Nanobody replacements against a peptidase inhibitor I78 family protein

The target is a peptidase inhibitor I78 family protein from Alphaproteobacteria.

Target sequence: MALANGGGTGMREPQPPIDGPDTCGAAAFVELVGQPAAALEGLSFDGPVRVIGPRQAVTMDFLPQRINFLVDDAGVITRIRCG

Starting nanobody, numbered sequentially along the chain: QVQLQESGGGLVQAGGSLRLSCAASGGVLSILRVAWFRQAPGKAREFAAGINRLSGTTDYEDSVKGRFTISRDNAKNTMYLQMNSLKPEDTAVYYCAAANEINKEKRKDASFYQYWGKGTQVTVSS

Predicted complex (target, then binder):
Amino acid sequence: MALANGGGTGMREPQPPIDGPDTCGAAAFVELVGQPAAALEGLSFDGPVRVIGPRQAVTMDFLPQRINFLVDDAGVITRIRCG
Amino acid sequence: QVQLQESGGGLVQAGGSLRLSCAASGGVLSILRVAWFRQAPGKAREFAAGINRLSGTTDYEDSVKGRFTISRDNAKNTMYLQMNSLKPEDTAVYYCAAANEINKEKRKDASFYQYWGKGTQVTVSS
Repeated sequence: MALANGGGTGMREPQPPIDGPDTCGAAAFVELVGQPAAALEGLSFDGPVRVIGPRQAVTMDFLPQRINFLVDDAGVITRIRCG
Repeated sequence: QVQLQESGGGLVQAGGSLRLSCAASGGVLSILRVAWFRQAPGKAREFAAGINRLSGTTDYEDSVKGRFTISRDNAKNTMYLQMNSLKPEDTAVYYCAAANEINKEKRKDASFYQYWGKGTQVTVSS
């Protein structure tokens, strides 16, 4: 559901593909959104990394430095989230 | 969901070689770490070898370093453990394990891995 900040203003900041605060350096990987998860191969990460499928259960822990790449059923990266 | 199946175990004389296979199916696109663990009779399951699928970095327990090599076949979604110069103390059930996460601090910890095969027996005789 889109946020209700359209209509009356006519000006909106671009919506980055990062979901929530960037506590994990996710901004460096924004260009990977829309690309297959295979594009992650060859990259190095300073902290923990997860790939999360559309129906995949994840741990209940929260690690602000962990970068999460959310993928669709085709394995395409749709969002990046720290936690 | 990810499914793992090991094969290639068996009986071999000391000094011999075996190659284990771990075939992955299901949601394999989310697998970032694959490892082999082994469990000798009466002992805890222990890490043997692992690979980070993103960086390609490999890890080995000291007791197998130089003798075991982990590799993969990109066309078959299959990981291999080449075991050379086998010793009787290598006798164990070998398990393939996988995780959807890279974490350097937990990479050798069995509880870190979410998906496990059923295991394949390796027996090394004198």

All structures here are computed models of the nanobody with its target, so every binding outcome is a prediction rather than a measurement.

1. The first mutant is L29→F, in CDR1, where the leucine only grazes target A37, V51, A74 and G75. Predicted binding is improved, and this mutant becomes the parent. The phenylalanine packs against target V71 and G75, so its larger, flat ring probably reaches a nonpolar surface that leucine covers poorly.

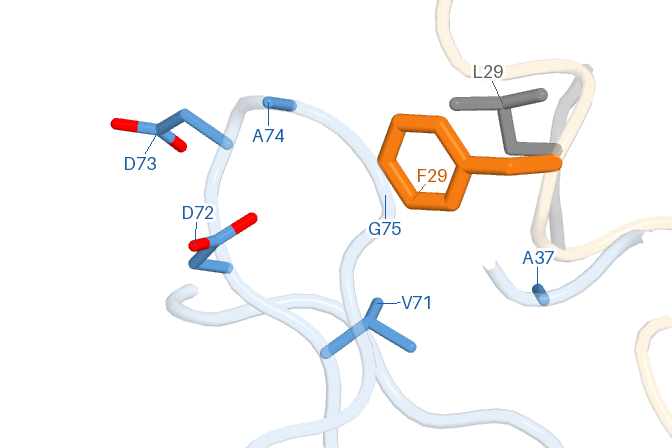
L29→F near target A37, V71, A74 and G75, with the old side chain gray, the new one orange and target residues blue. Each close-up shows one of several predicted models, with close polar atoms joined by dashes; the text follows the consensus of the predictions, so the two can differ.

2. In CDR3, N103→L replaces an asparagine that lightly brushes target P48 and L63. This improves predicted binding, and the replacement is carried forward. The leucine rests on target P48, whose hydrocarbon ring is likely a better partner for an aliphatic side chain than for a polar amide.

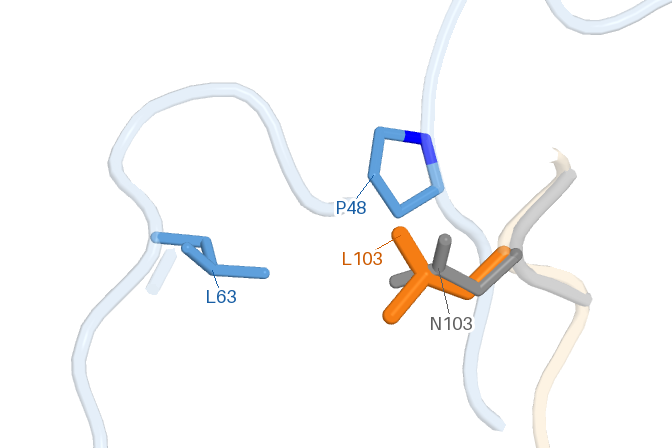
N103→L beside target P48 and L63.

3. L54→S changes a CDR2 leucine that packs against target L40, E41 and F45 and makes a main-chain hydrogen bond with G42. Predicted binding is reduced, so the parent stands. Serine still touches target E41 and finds hydrogen bonds to the backbone of L43 and F45, but the G42 bond and the packing on L40 and F45 are gone. Elsewhere, binder I102 gains packing on target V49, while binder S30 loses it on V51. The new polar contacts apparently cannot make up for uncovering a hydrophobic patch.

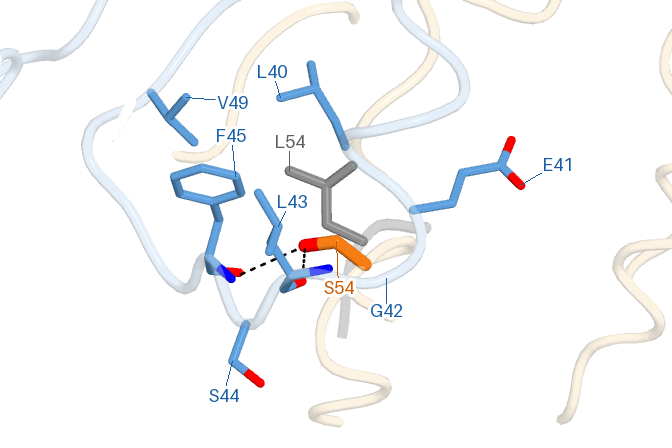
L54→S with target L40, E41, G42, L43 and F45.

4. Back in CDR1, S30→L replaces a serine that, in the parent, lies against target V51. Predicted binding is improved, and the parent now carries F29, L30 and L103. The leucine makes only glancing contacts with target V51, I52, G53, Q56 and V71, while binder F29 gains packing on target A74. The benefit may come from loosely covering this largely nonpolar surface or from seating the neighboring ring better; the contacts do not settle which.

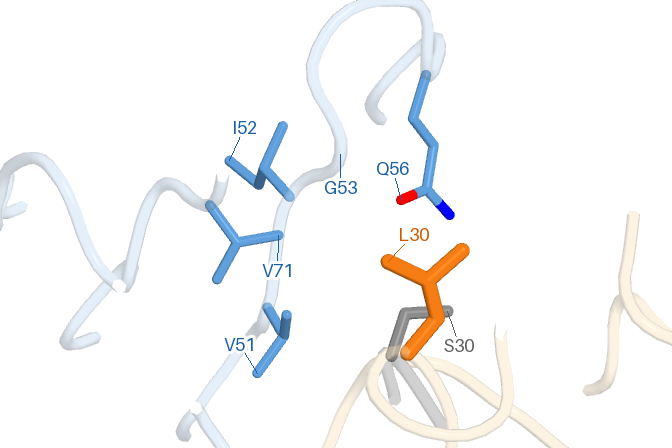
S30→L among target V51, I52, G53, Q56 and V71.

5. L54→I swaps an isomer for the leucine that sits on target L40, E41 and F45. Predicted binding is essentially unchanged, and the parent keeps leucine. Isoleucine preserves the packing on target L40 and F45 and the main-chain bond with G42, trading E41 for V49, and binder F29 picks up target D73. Taken with the serine mutant, this suggests that hydrophobic bulk matters more here than the exact branching.

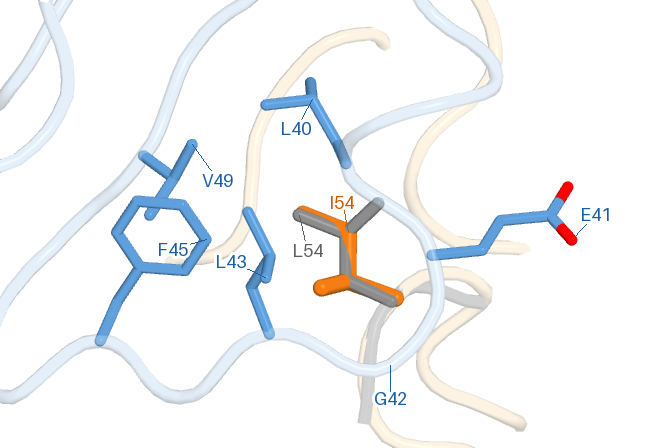
L54→I with target L40, E41, G42, F45 and V49.

6. N100→E alters a CDR3 asparagine that hydrogen-bonds to the backbone of target V51 through both its main chain and its side chain. The mutant has reduced predicted binding and is set aside. Glutamate keeps the main-chain bond, but its side chain bonds to target Q56 instead of V51. A carboxylate cannot donate a hydrogen bond to a backbone carbonyl as an amide can, which may explain the loss, along with the cost of partly burying a charge.

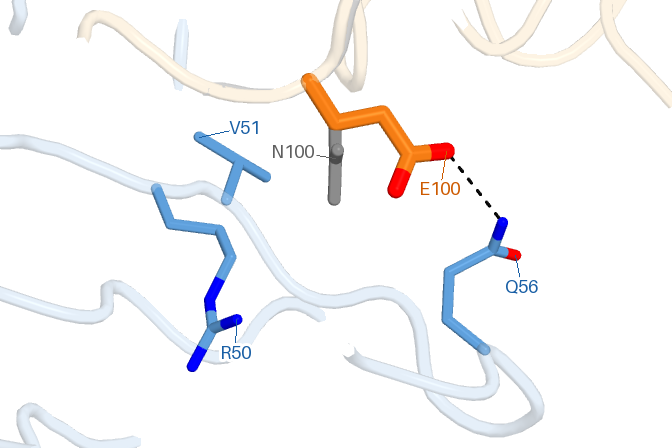
N100→E near target R50, V51 and Q56.

7. N100→Q lengthens that same asparagine, with its bonds to target V51, by a methylene. This leaves predicted binding about unchanged, and asparagine stays. Glutamine retains both kinds of bond to V51 and also reaches target Q56. Since glutamine and glutamate are similar in size and both reach Q56, the difference between them points to the neutral amide and its bond to V51.

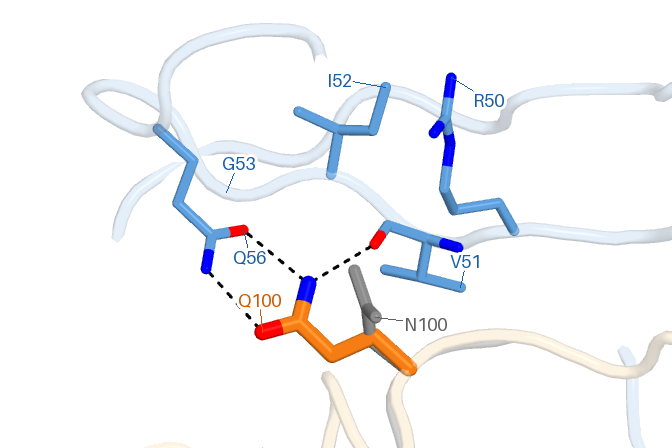
N100→Q with target V51, I52, G53 and Q56.

8. Further along CDR3, I102→F replaces an isoleucine whose main chain hydrogen-bonds with that of target V49. Predicted binding is reduced, and the parent is retained. The bond survives and the ring gains no packing, so the contacts do not explain the result. One possibility is that β-branched isoleucine better supports the extended backbone needed to pair with a target strand.

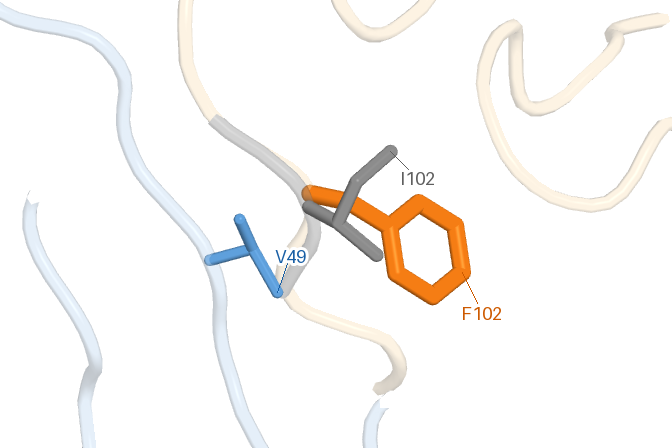
I102→F beside target V49.

9. L30→P replaces the CDR1 leucine that skims target V51, I52, G53, Q56 and V71. Here predicted binding is reduced, so leucine remains. Proline keeps only faint contact with target V51 and Q56. It covers less surface, and its ring restricts the backbone, which may not suit this part of the loop.

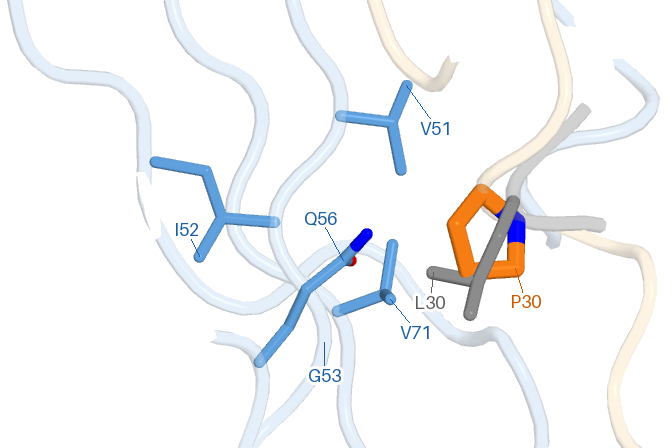
L30→P with target V51, I52, G53, Q56 and V71.

10. F29→R exchanges the ring packed on target V71, A74 and G75 for a long, charged side chain. The replacement reduces predicted binding and is not kept. Arginine merely grazes target A37 and V51, and binder framework residue N74 loses its hydrogen bond to target E41. Although target D72 and D73 are nearby, no salt bridge forms. As with the original leucine, the likely shortcoming is a failure to pack on the V71 patch.

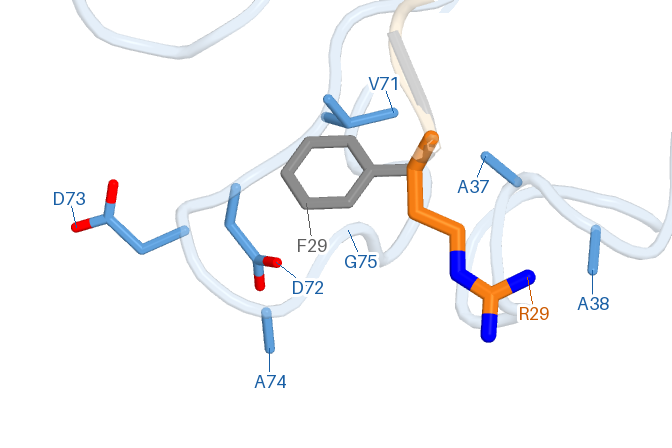
F29→R near target A37, V71, D72, D73, A74 and G75.

11. E101→V replaces a CDR3 glutamate that packs against target R50 and R66 and forms a salt bridge with R66. Predicted binding is greatly reduced, and the parent keeps its glutamate. Valine still touches target R50 but loses R66 altogether. The size of the drop suggests that these arginines need an acidic partner long enough to reach them.

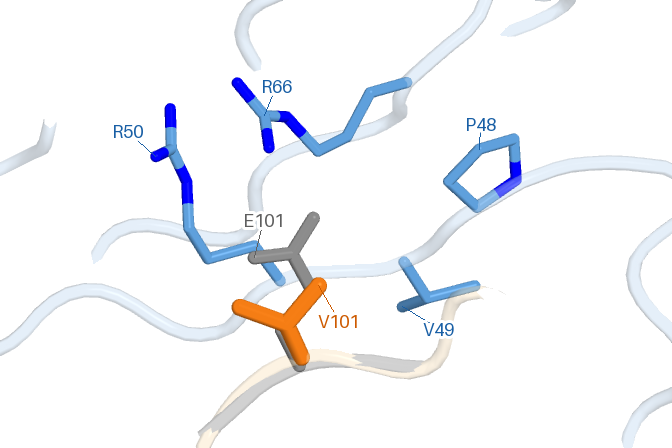
E101→V with target P48, V49, R50 and R66.

12. K108→R changes a CDR3 lysine that has no stable contact with the target. Predicted binding is about the same, and lysine stays. Arginine makes no lasting contact either, so exchanging one positive charge for another probably matters little here.

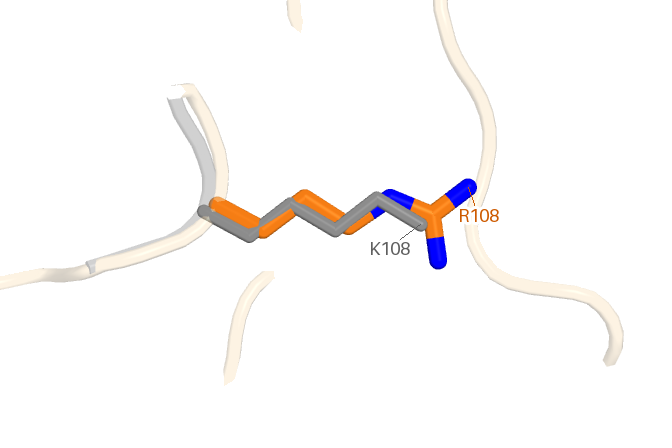
K108→R, with no target residue close enough to be drawn.

13. In CDR1, L32→Q replaces a leucine lying across target strand residues V49, R50 and V51. The result is reduced predicted binding, so the parent stands. Glutamine packs only on V51, and although binder L30 now packs there too, the contacts with target V49 and R50 are lost. A polar amide is presumably a poor match for the valines and the aliphatic stem of the arginine.

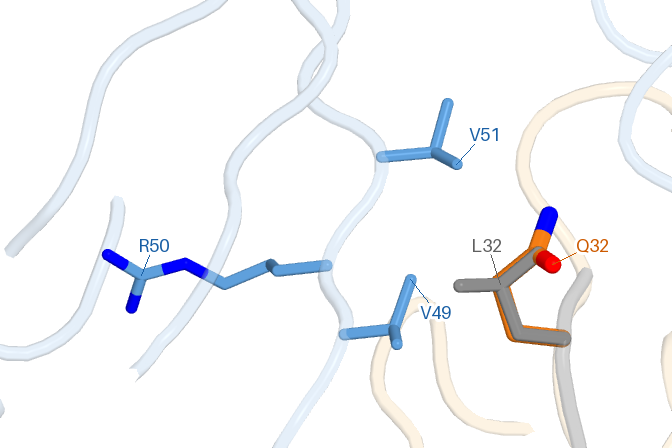
L32→Q against target V49, R50 and V51.

14. S55→G removes the side chain of a CDR2 serine that only brushes target L43. Predicted binding is sharply reduced, and the mutant is dropped. The complex can no longer be modeled with confidence, so there are no reliable new contacts to read. So slight an original contact hardly explains the loss; glycine may instead loosen the loop that positions binder L54.

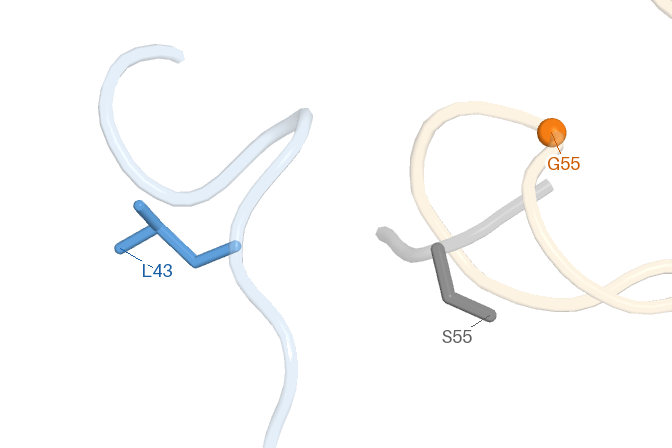
S55→G near target L43, with the mutant laid onto the parent's pose.

15. S55→T adds a methyl group to that serine at the edge of target L43. Predicted binding is effectively unchanged, and serine is retained. Threonine lightly touches target L43 and S44, while binder N74 loses its hydrogen bond to target E41 at no evident cost. Tolerance of threonine but not glycine fits a role in maintaining loop shape, though it does not prove one.

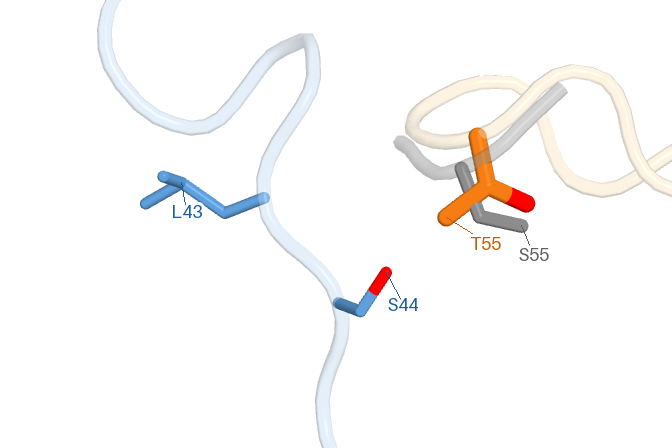
S55→T beside target L43 and S44.

16. L32→S puts a small polar residue in place of the leucine spanning target V49, R50 and V51. Predicted binding is greatly reduced, and the parent is kept. Serine scarcely reaches V51, and binder L54 loses its packing on target E41. The progression from leucine through glutamine to serine suggests that both size and hydrophobicity count at this position.

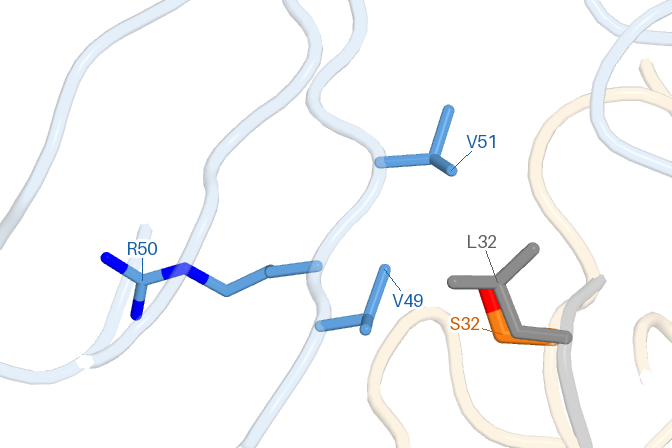
L32→S with target V49, R50 and V51.

The best design overall is the fourth mutant, which combines L29→F, S30→L and N103→L. Its modeled interface is confident, and its predicted binding is greatly improved over that of the starting nanobody.

Final sequence: QVQLQESGGGLVQAGGSLRLSCAASGGVFLILRVAWFRQAPGKAREFAAGINRLSGTTDYEDSVKGRFTISRDNAKNTMYLQMNSLKPEDTAVYYCAAANEILKEKRKDASFYQYWGKGTQVTVSS

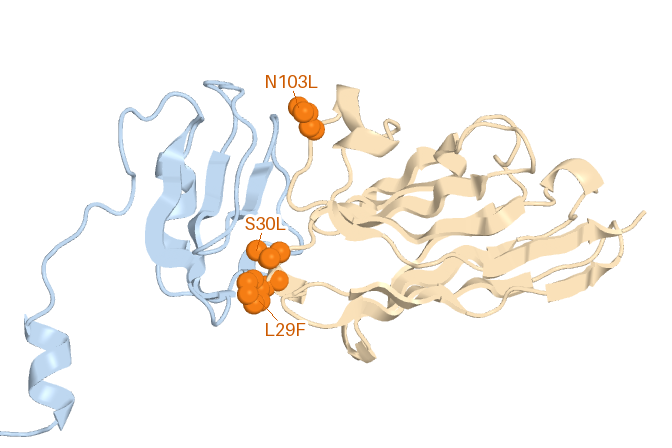
The whole final complex, with the target pale blue, the binder pale orange and the side chains that differ from the start as orange spheres.

The predictions favor a binder that pairs with the target's V49–V51 strand and surrounds it with nonpolar side chains. Binder positions 100 and 102 supply the main-chain bonds, with an amide, asparagine or glutamine, preferred at 100 and isoleucine preferred over phenylalanine at 102. Between them, E101 pairs with target R66. The hydrophobic contacts come from binder L32 on the strand, leucine or isoleucine at 54 on target L40 and F45, F29 on target V71, A74 and G75, L103 on target P48, and more loosely L30. Binder R53 forms a salt bridge with target E41 and binder Y115 hydrogen-bonds to target Q56, but neither is tested by replacement.

The models most strongly disfavor serine at binder position 32, valine in place of the acid at 101, and glycine at 55, where serine or threonine serves. They also argue against arginine at 29, proline at 30, glutamine at 32, serine at 54 and glutamate at 100.